Editing a nanobody against a lipocalin-like protein

The target is a lipocalin-like domain-containing protein from Actinomycetota.

Target sequence: MAIPPELLLGRWLHAHEEDTQDEMVFRPAAGKFPPARGRRGLDLKPDGSYAELRPGRDDRPEERAGRWTVEADDWLVVETESGASRRAMRIVAADGDAIVVRKPERE

Starting nanobody, numbered sequentially along the chain: QVQLQESGGGLVQPGGSLRLSCAASGDVSSIYKAGWYRQSPGKQRELVATINSDGLTIHVYSVKGRFTISRENAKNAWYLQMNSLKPEDTGVYYCHARTRSKEESWGQGTQVTVSS

All structures and outcomes here are computed, not measured, and real binding may differ.

Q: The first step pairs Y32F with D54N. The binder's Tyr32, in CDR1, rests against target Glu17 and Glu18, while its Asp54, in CDR2, has no lasting contact. Can this variant be expected to out-bind the starting design?

A: No, it falls far short, with no reliable bound arrangement predicted. A hydroxyl and a negative charge disappear together, so neither can be singled out.

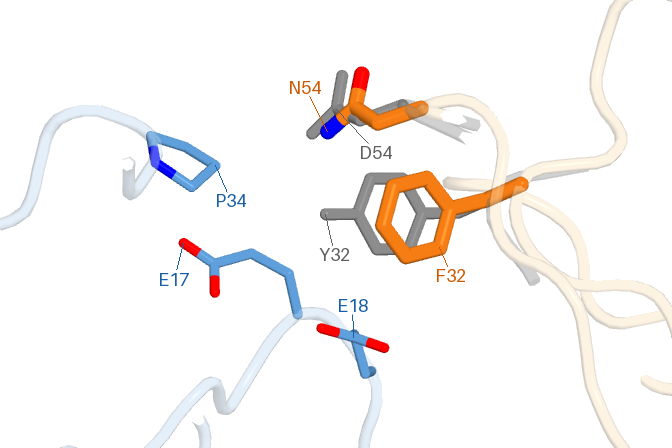
Y32F and D54N with target Glu17, Glu18 and Pro34; old side chains are gray, new ones orange and target residues blue. These views use one predicted model apiece and draw its polar contacts as dashes; some don't hold up in repeat predictions, and the text doesn't count them.

Q: The starting design remains the running best. Its Thr57, in CDR2, only grazes target Arg27 and Asp95. Does T57S improve predicted binding?

A: No, it is a large regression, and the binder's placement becomes uncertain. Such faint contacts do not explain this; threonine's branched side chain may help hold the local backbone in shape.

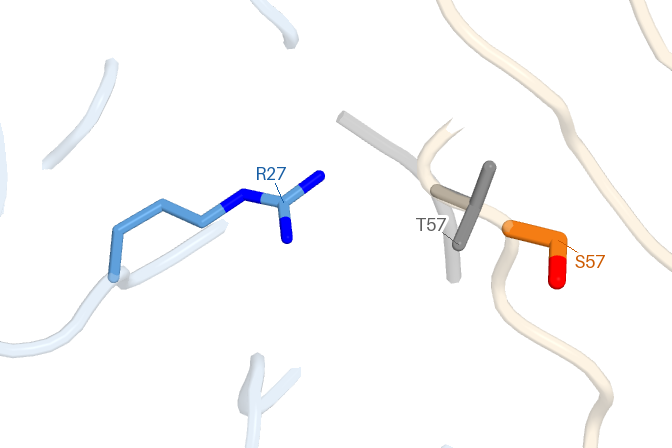
T57S with target Arg27.

Q: H96D and R98K both alter CDR3. His96 brushes target Thr20, and Arg98 lies against target Asp19, hydrogen-bonding to its backbone. Is predicted binding diminished?

A: Yes, greatly, and no dependable complex emerges. The new aspartate may be unwelcome near the target's acidic stretch from Glu17 to Asp19, though the lysine could also contribute.

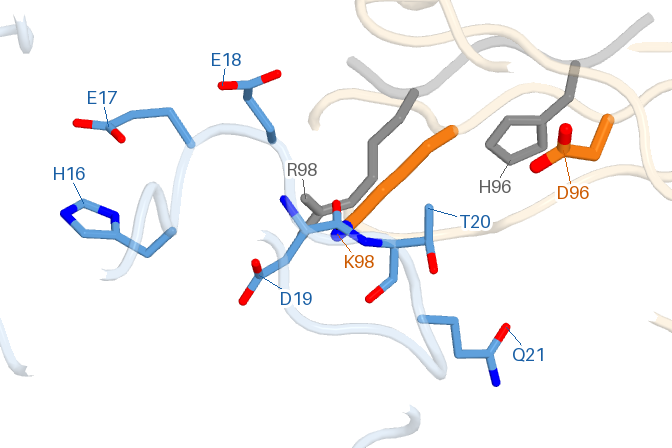
H96D and R98K with target residues His16 through Gln21.

Q: The binder's Lys33, in CDR1, touches target Glu18 and hydrogen-bonds to its backbone. Its Glu104, in CDR3, touches target Thr20 and hydrogen-bonds to the backbone of Gln21. Should K33H with E104L be considered a predicted gain of binding?

A: No, it loses heavily, leaving the binding position unresolved. Histidine is shorter than lysine and mostly uncharged, and leucine's side chain cannot hydrogen-bond, so either edit could remove an anchor.

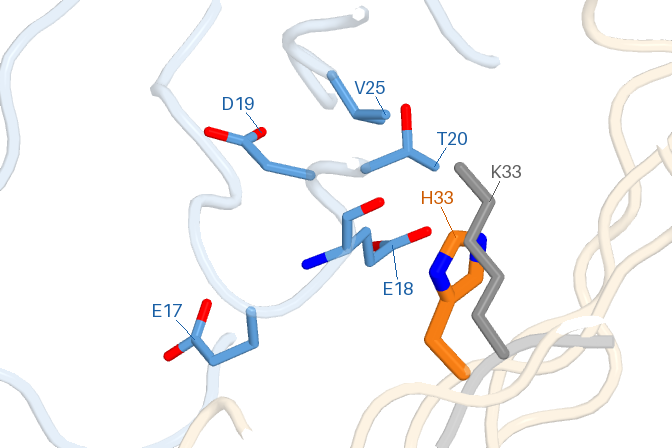
K33H with target Glu18, Thr20 and Val25.

Q: Y32F now comes with R98W, changing the tyrosine beside target Glu17 and Glu18 and the arginine bonded to the backbone of target Asp19. Is this variant expected to bind less well than the running best?

A: Yes, weaker binding is predicted, with no trustworthy placement. Tryptophan's rigid rings may fit poorly where a flexible arginine lay, but the pair does not isolate that edit.

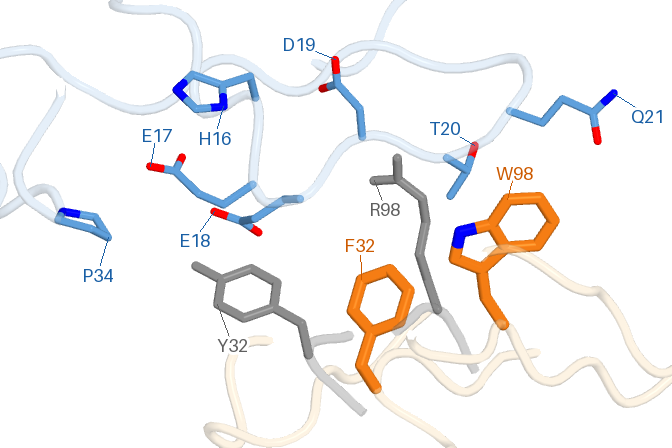
Y32F and R98W with target residues His16 through Gln21 and Pro34.

Q: L56W enlarges a CDR2 leucine that leans on target Arg27, and H96N replaces the histidine skimming target Thr20. Where does this variant land relative to the running best?

A: Far below it in predicted binding, without a convincing docked structure. Crowding by tryptophan and loss of the histidine ring are both possible causes.

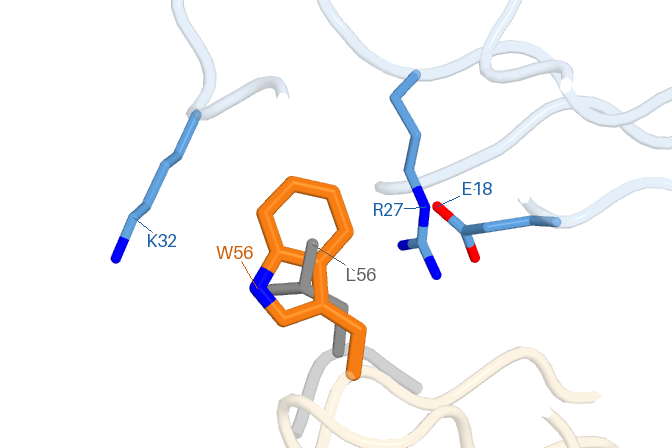
L56W with target Glu18, Arg27 and Lys32.

Q: T57I and H96S change binder residues at the fringe of the interface, Thr57 near target Arg27 and Asp95, and His96 near target Thr20. Can this variant be expected to out-bind the running best?

A: No, it falls far short, and the complex is poorly defined. Isoleucine keeps threonine's branching but drops its hydroxyl, so any structural role for Thr57 may need both. Alternatively, His96 may matter more than its contacts suggest.

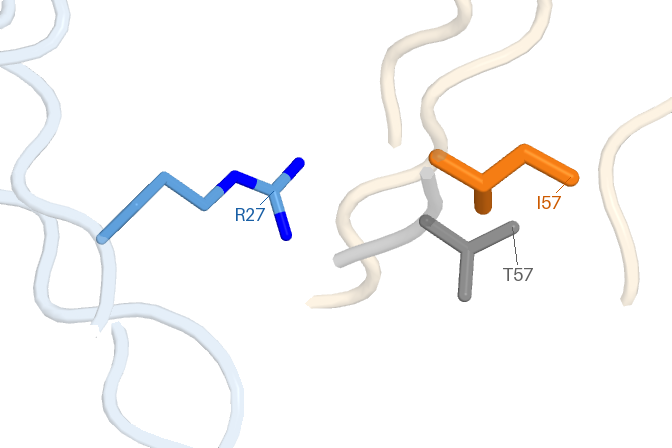
T57I with target Arg27.

Q: E104S, made alone, shortens the glutamate that touches target Thr20 and bonds to the backbone of Gln21. Does it represent an improvement in predicted binding?

A: No, a large regression, with no settled binding position. Serine can hydrogen-bond but probably cannot reach this far. Even on an acidic target, a carboxylate can be useful where the backbone offers a hydrogen-bond donor.

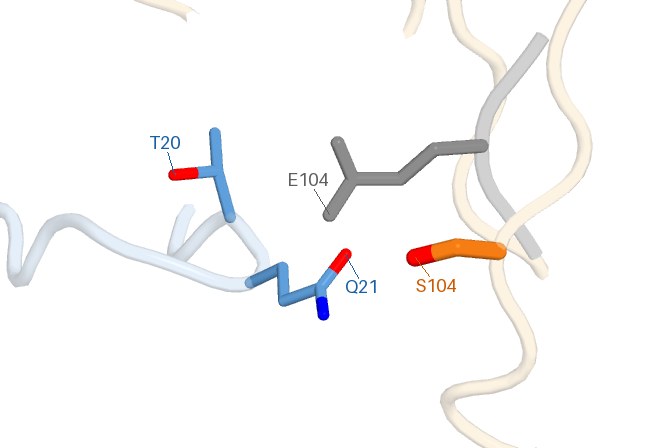
E104S with target Thr20 and Gln21.

Q: L56W is combined with I58G in CDR2. Leu56 touches target Arg27, and Ile58 nestles against target Arg27, Ala98 and Val100. Is predicted binding diminished?

A: Yes, it is diminished, and the binder is not placed with confidence. Glycine removes a hydrophobic side chain and loosens the backbone, a plausible cost, although tryptophan may share the blame.

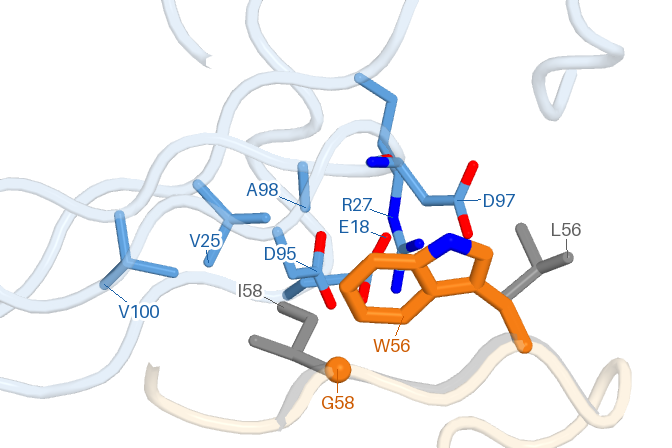
L56W and I58G laid onto the earlier design's pose, with target Val25, Arg27, Ala98 and Val100.

Q: L56V shortens the leucine against target Arg27, and H59S replaces a CDR2 histidine whose backbone hydrogen-bonds to target Asp95. Should this count as a predicted gain of binding?

A: No, it loses a great deal, and no clear binding mode appears. Serine could make the same backbone bond, so the cause may be valine's shorter reach or some indirect role of the histidine.

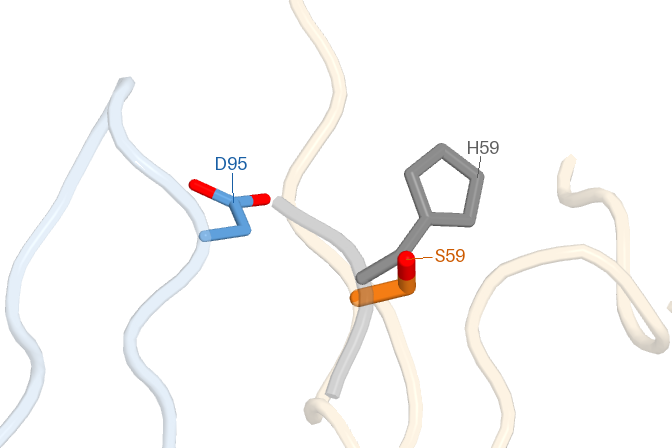
H59S with target Asp95.

Q: K33R exchanges one positive side chain for another where the binder touches target Glu18 and bonds to its backbone. Is this variant expected to bind less well than the running best?

A: No; far better binding is predicted. Arg33 keeps the Glu18 contacts, touches target Thr20 and forms a salt bridge with target Glu23. Its long, forked guanidinium group apparently spans the backbone and the carboxylate in a way lysine does not. K33R is carried forward in the new running best.

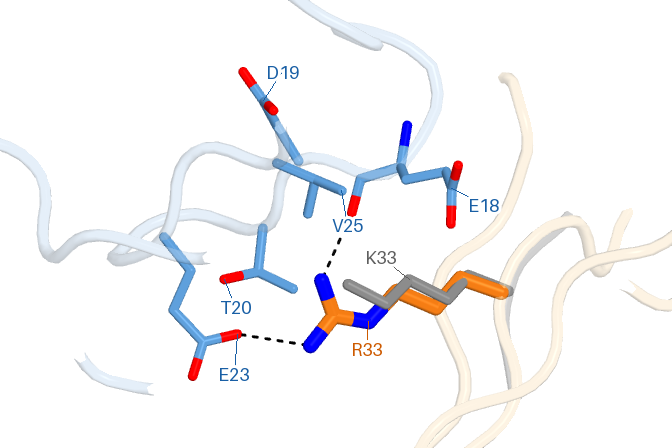
K33R with target Glu18, Thr20 and Glu23.

Q: N52T and L56R both lie in CDR2. Asn52 touches and hydrogen-bonds to target Glu18, while Leu56 rests on target Arg27. Where does this variant land relative to the running best?

A: Above it in predicted binding, and both edits are carried forward. Thr52 still touches Glu18 but makes no hydrogen bond to it. Arg56 forms a salt bridge with Glu18 and lies against Arg27, bringing like charges close. Elsewhere, binder Tyr32 slips off Glu18, and binder Lys64 no longer presses against target Asp95. The salt bridge may outweigh these costs, but threonine could equally supply the gain.

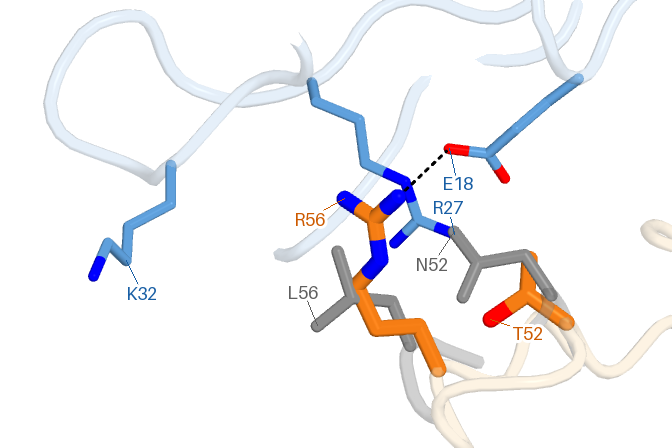
N52T and L56R with target Glu18, Arg27 and Lys32.

Q: R33N replaces the arginine that bonds to the backbone of target Glu18, touches Thr20 and pairs with Glu23. Can the variant be expected to out-bind the running best?

A: No, it falls far short. Asn33 keeps only the backbone bond, and the interface shifts. The binder's framework Tyr37 loses close packing with target Glu23 and engages Thr20, Ile58 gains target Val25, and framework Tyr61 leaves target Pro4 and Leu7. The backbone bond alone seems insufficient without the salt bridge.

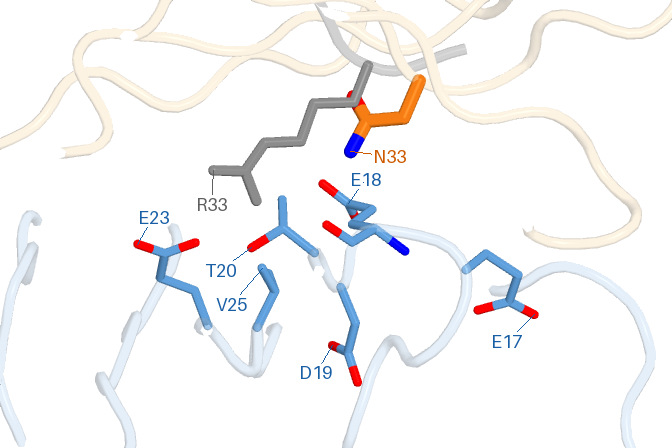
R33N with target Glu18, Thr20 and Glu23.

Q: R56L restores leucine in place of the arginine that pairs with target Glu18 and sits by Arg27. R98L replaces the arginine now bonded to the backbone of target Glu17 and Asp19. Does this variant improve predicted binding?

A: Yes, an improvement, and both edits enter the running best. Leu56 rests on Arg27, and Leu98 lies against Glu18. The backbone of binder Thr57 now bonds to Arg27, and binder Lys102, in CDR3, gains bonds to the backbone of target His16 and Glu17, while Arg33 loses touch with Thr20. Leu98 may make room for Lys102, and Leu56 may relieve repulsion, but the credit cannot be divided.

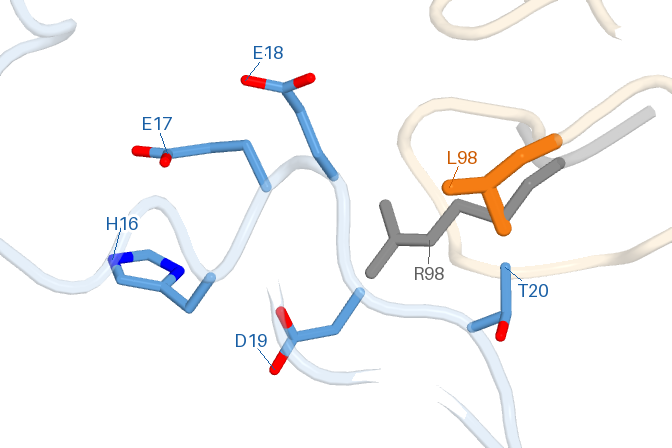
R98L with target residues His16 through Thr20.

Q: H59R changes the histidine whose backbone bonds to target Asp95, and E104L the glutamate that meets target Thr20 and Gln21. Is predicted binding diminished?

A: Yes, greatly. Arg59 keeps the backbone bond without adding a salt bridge. Leu104 makes no lasting contact, and binder Lys102 loses its bond to target Glu17. Given the E104S result, losing the glutamate is the likelier cause.

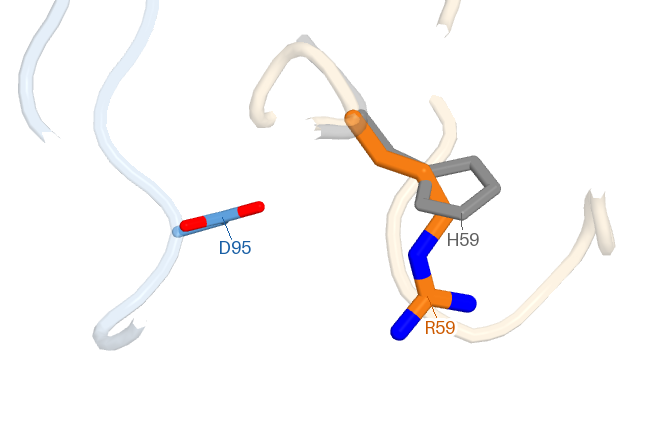
H59R with target Asp95.

Q: T52V removes the hydroxyl from the threonine touching target Glu18. K102W replaces the lysine bonded to the backbone of target His16, Glu17 and Asp19. Should this be considered a predicted gain of binding?

A: No, it loses badly, and the binder's position becomes doubtful. Lysine's charged amino group suits a cluster of backbone carbonyls that tryptophan probably cannot satisfy, though valine's effect is not separated out.

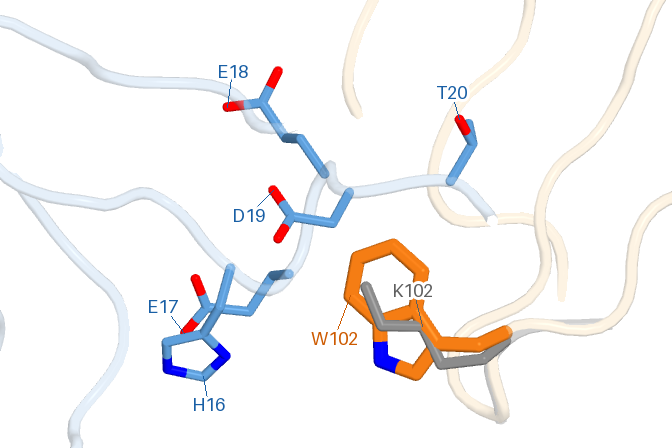
T52V and K102W laid onto the earlier design's pose, with target residues His16 through Thr20.

Q: I58L moves the branch point of the isoleucine against target Arg27, Ala98 and Val100. E104D shortens the glutamate reaching target Thr20 and Gln21. Is this variant expected to bind less well than the running best?

A: Yes, weaker binding is predicted. Leu58 keeps Ala98 and Val100 but trades Arg27 for target Ala93 and Asp95. Asp104 has no persistent contact, suggesting that charge without length is not enough, although the shift at position 58 may also cost something.

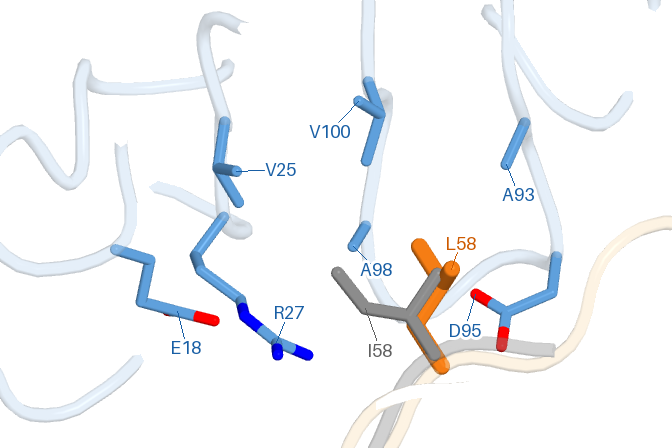
I58L with target Arg27, Ala93, Asp95, Ala98 and Val100.

Q: R33K puts lysine back where arginine engages target Glu18 and Glu23, and L56I reshapes the leucine on target Arg27. Where does this variant land relative to the running best?

A: Far below it in predicted binding. Lys33 holds Glu18 but lacks the Glu23 salt bridge, and Ile56 only brushes Arg27. The bonds from binder Thr57 to Arg27 and from binder Lys102 to target Glu17 also vanish. The result fits the earlier gain from K33R, with isoleucine perhaps adding to the loss.

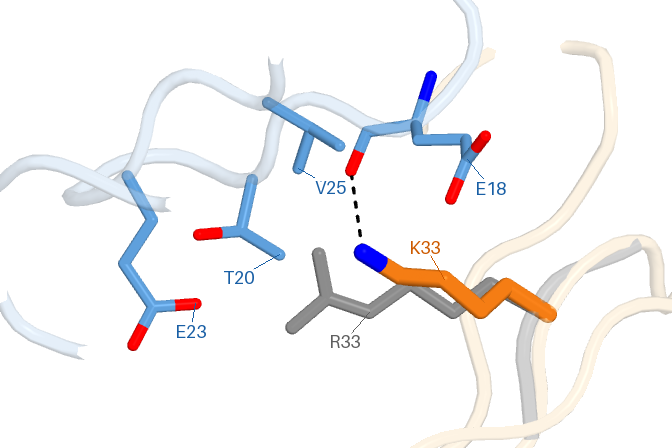
R33K with target Glu18, Thr20 and Glu23.

Q: Y32F is made alone, on a tyrosine that now touches only target Glu17. Can it be expected to out-bind the running best?

A: No, it roughly ties and is not kept. Phe32 touches both Glu17 and Glu18, so the hydroxyl seems dispensable here. That casts suspicion on D54N and R98W in the earlier pairs, though those arose in a different background.

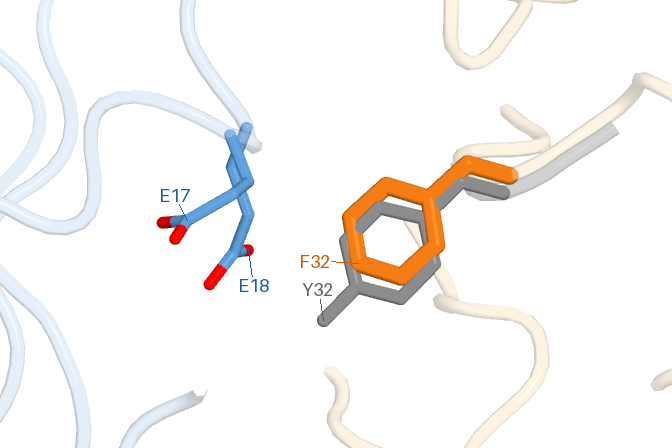
Y32F with target Glu17 and Glu18.

The best design overall carries K33R, N52T and R98L. It has a confidently modelled interface and is predicted to bind far better than the start.

Final sequence: QVQLQESGGGLVQPGGSLRLSCAASGDVSSIYRAGWYRQSPGKQRELVATITSDGLTIHVYSVKGRFTISRENAKNAWYLQMNSLKPEDTGVYYCHALTRSKEESWGQGTQVTVSS

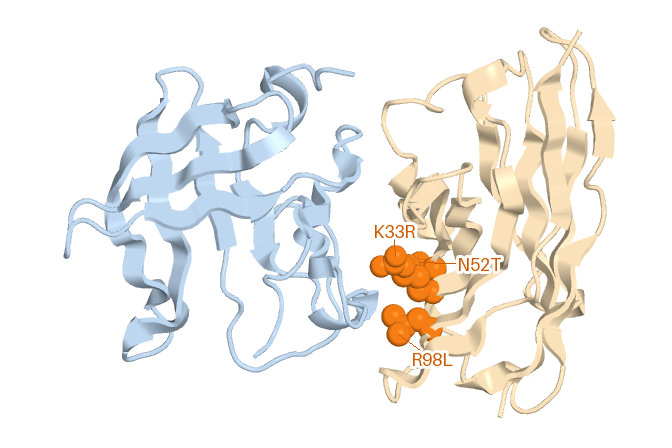
The whole final complex, with the target pale blue, the binder pale orange and side chains that differ from the start as orange spheres.

The predictions favor a binder that grips both the side chains and the exposed backbone of the target's His16 to Glu23 stretch. The clearest preferences are arginine at binder position 33, linking the Glu18 backbone to Glu23, and glutamate at 104, long enough to reach the Gln21 backbone. Lys102 supplies further backbone bonds, and either tyrosine or phenylalanine serves at 32. Thr52 and Leu98 sit against Glu18, though each is supported only as part of a pair.

Around target Arg27, Ala98 and Val100, the predictions favor the binder's aliphatic Leu56 and Ile58, with Thr57 between them. The backbone of binder His59 holds target Asp95. The framework residues Tyr37, Leu47, Val60, Tyr61 and Lys64 contact target Glu23, Val92, Ala93, the N-terminal residues and Asp95 respectively, but go untested.

The predictions argue against shorter side chains at binder positions 33 and 104 and, less directly, against tryptophan at 56, 98 or 102. They also caution against casual changes to Thr57 or His96, where faint contact with the target is no assurance that an edit is harmless.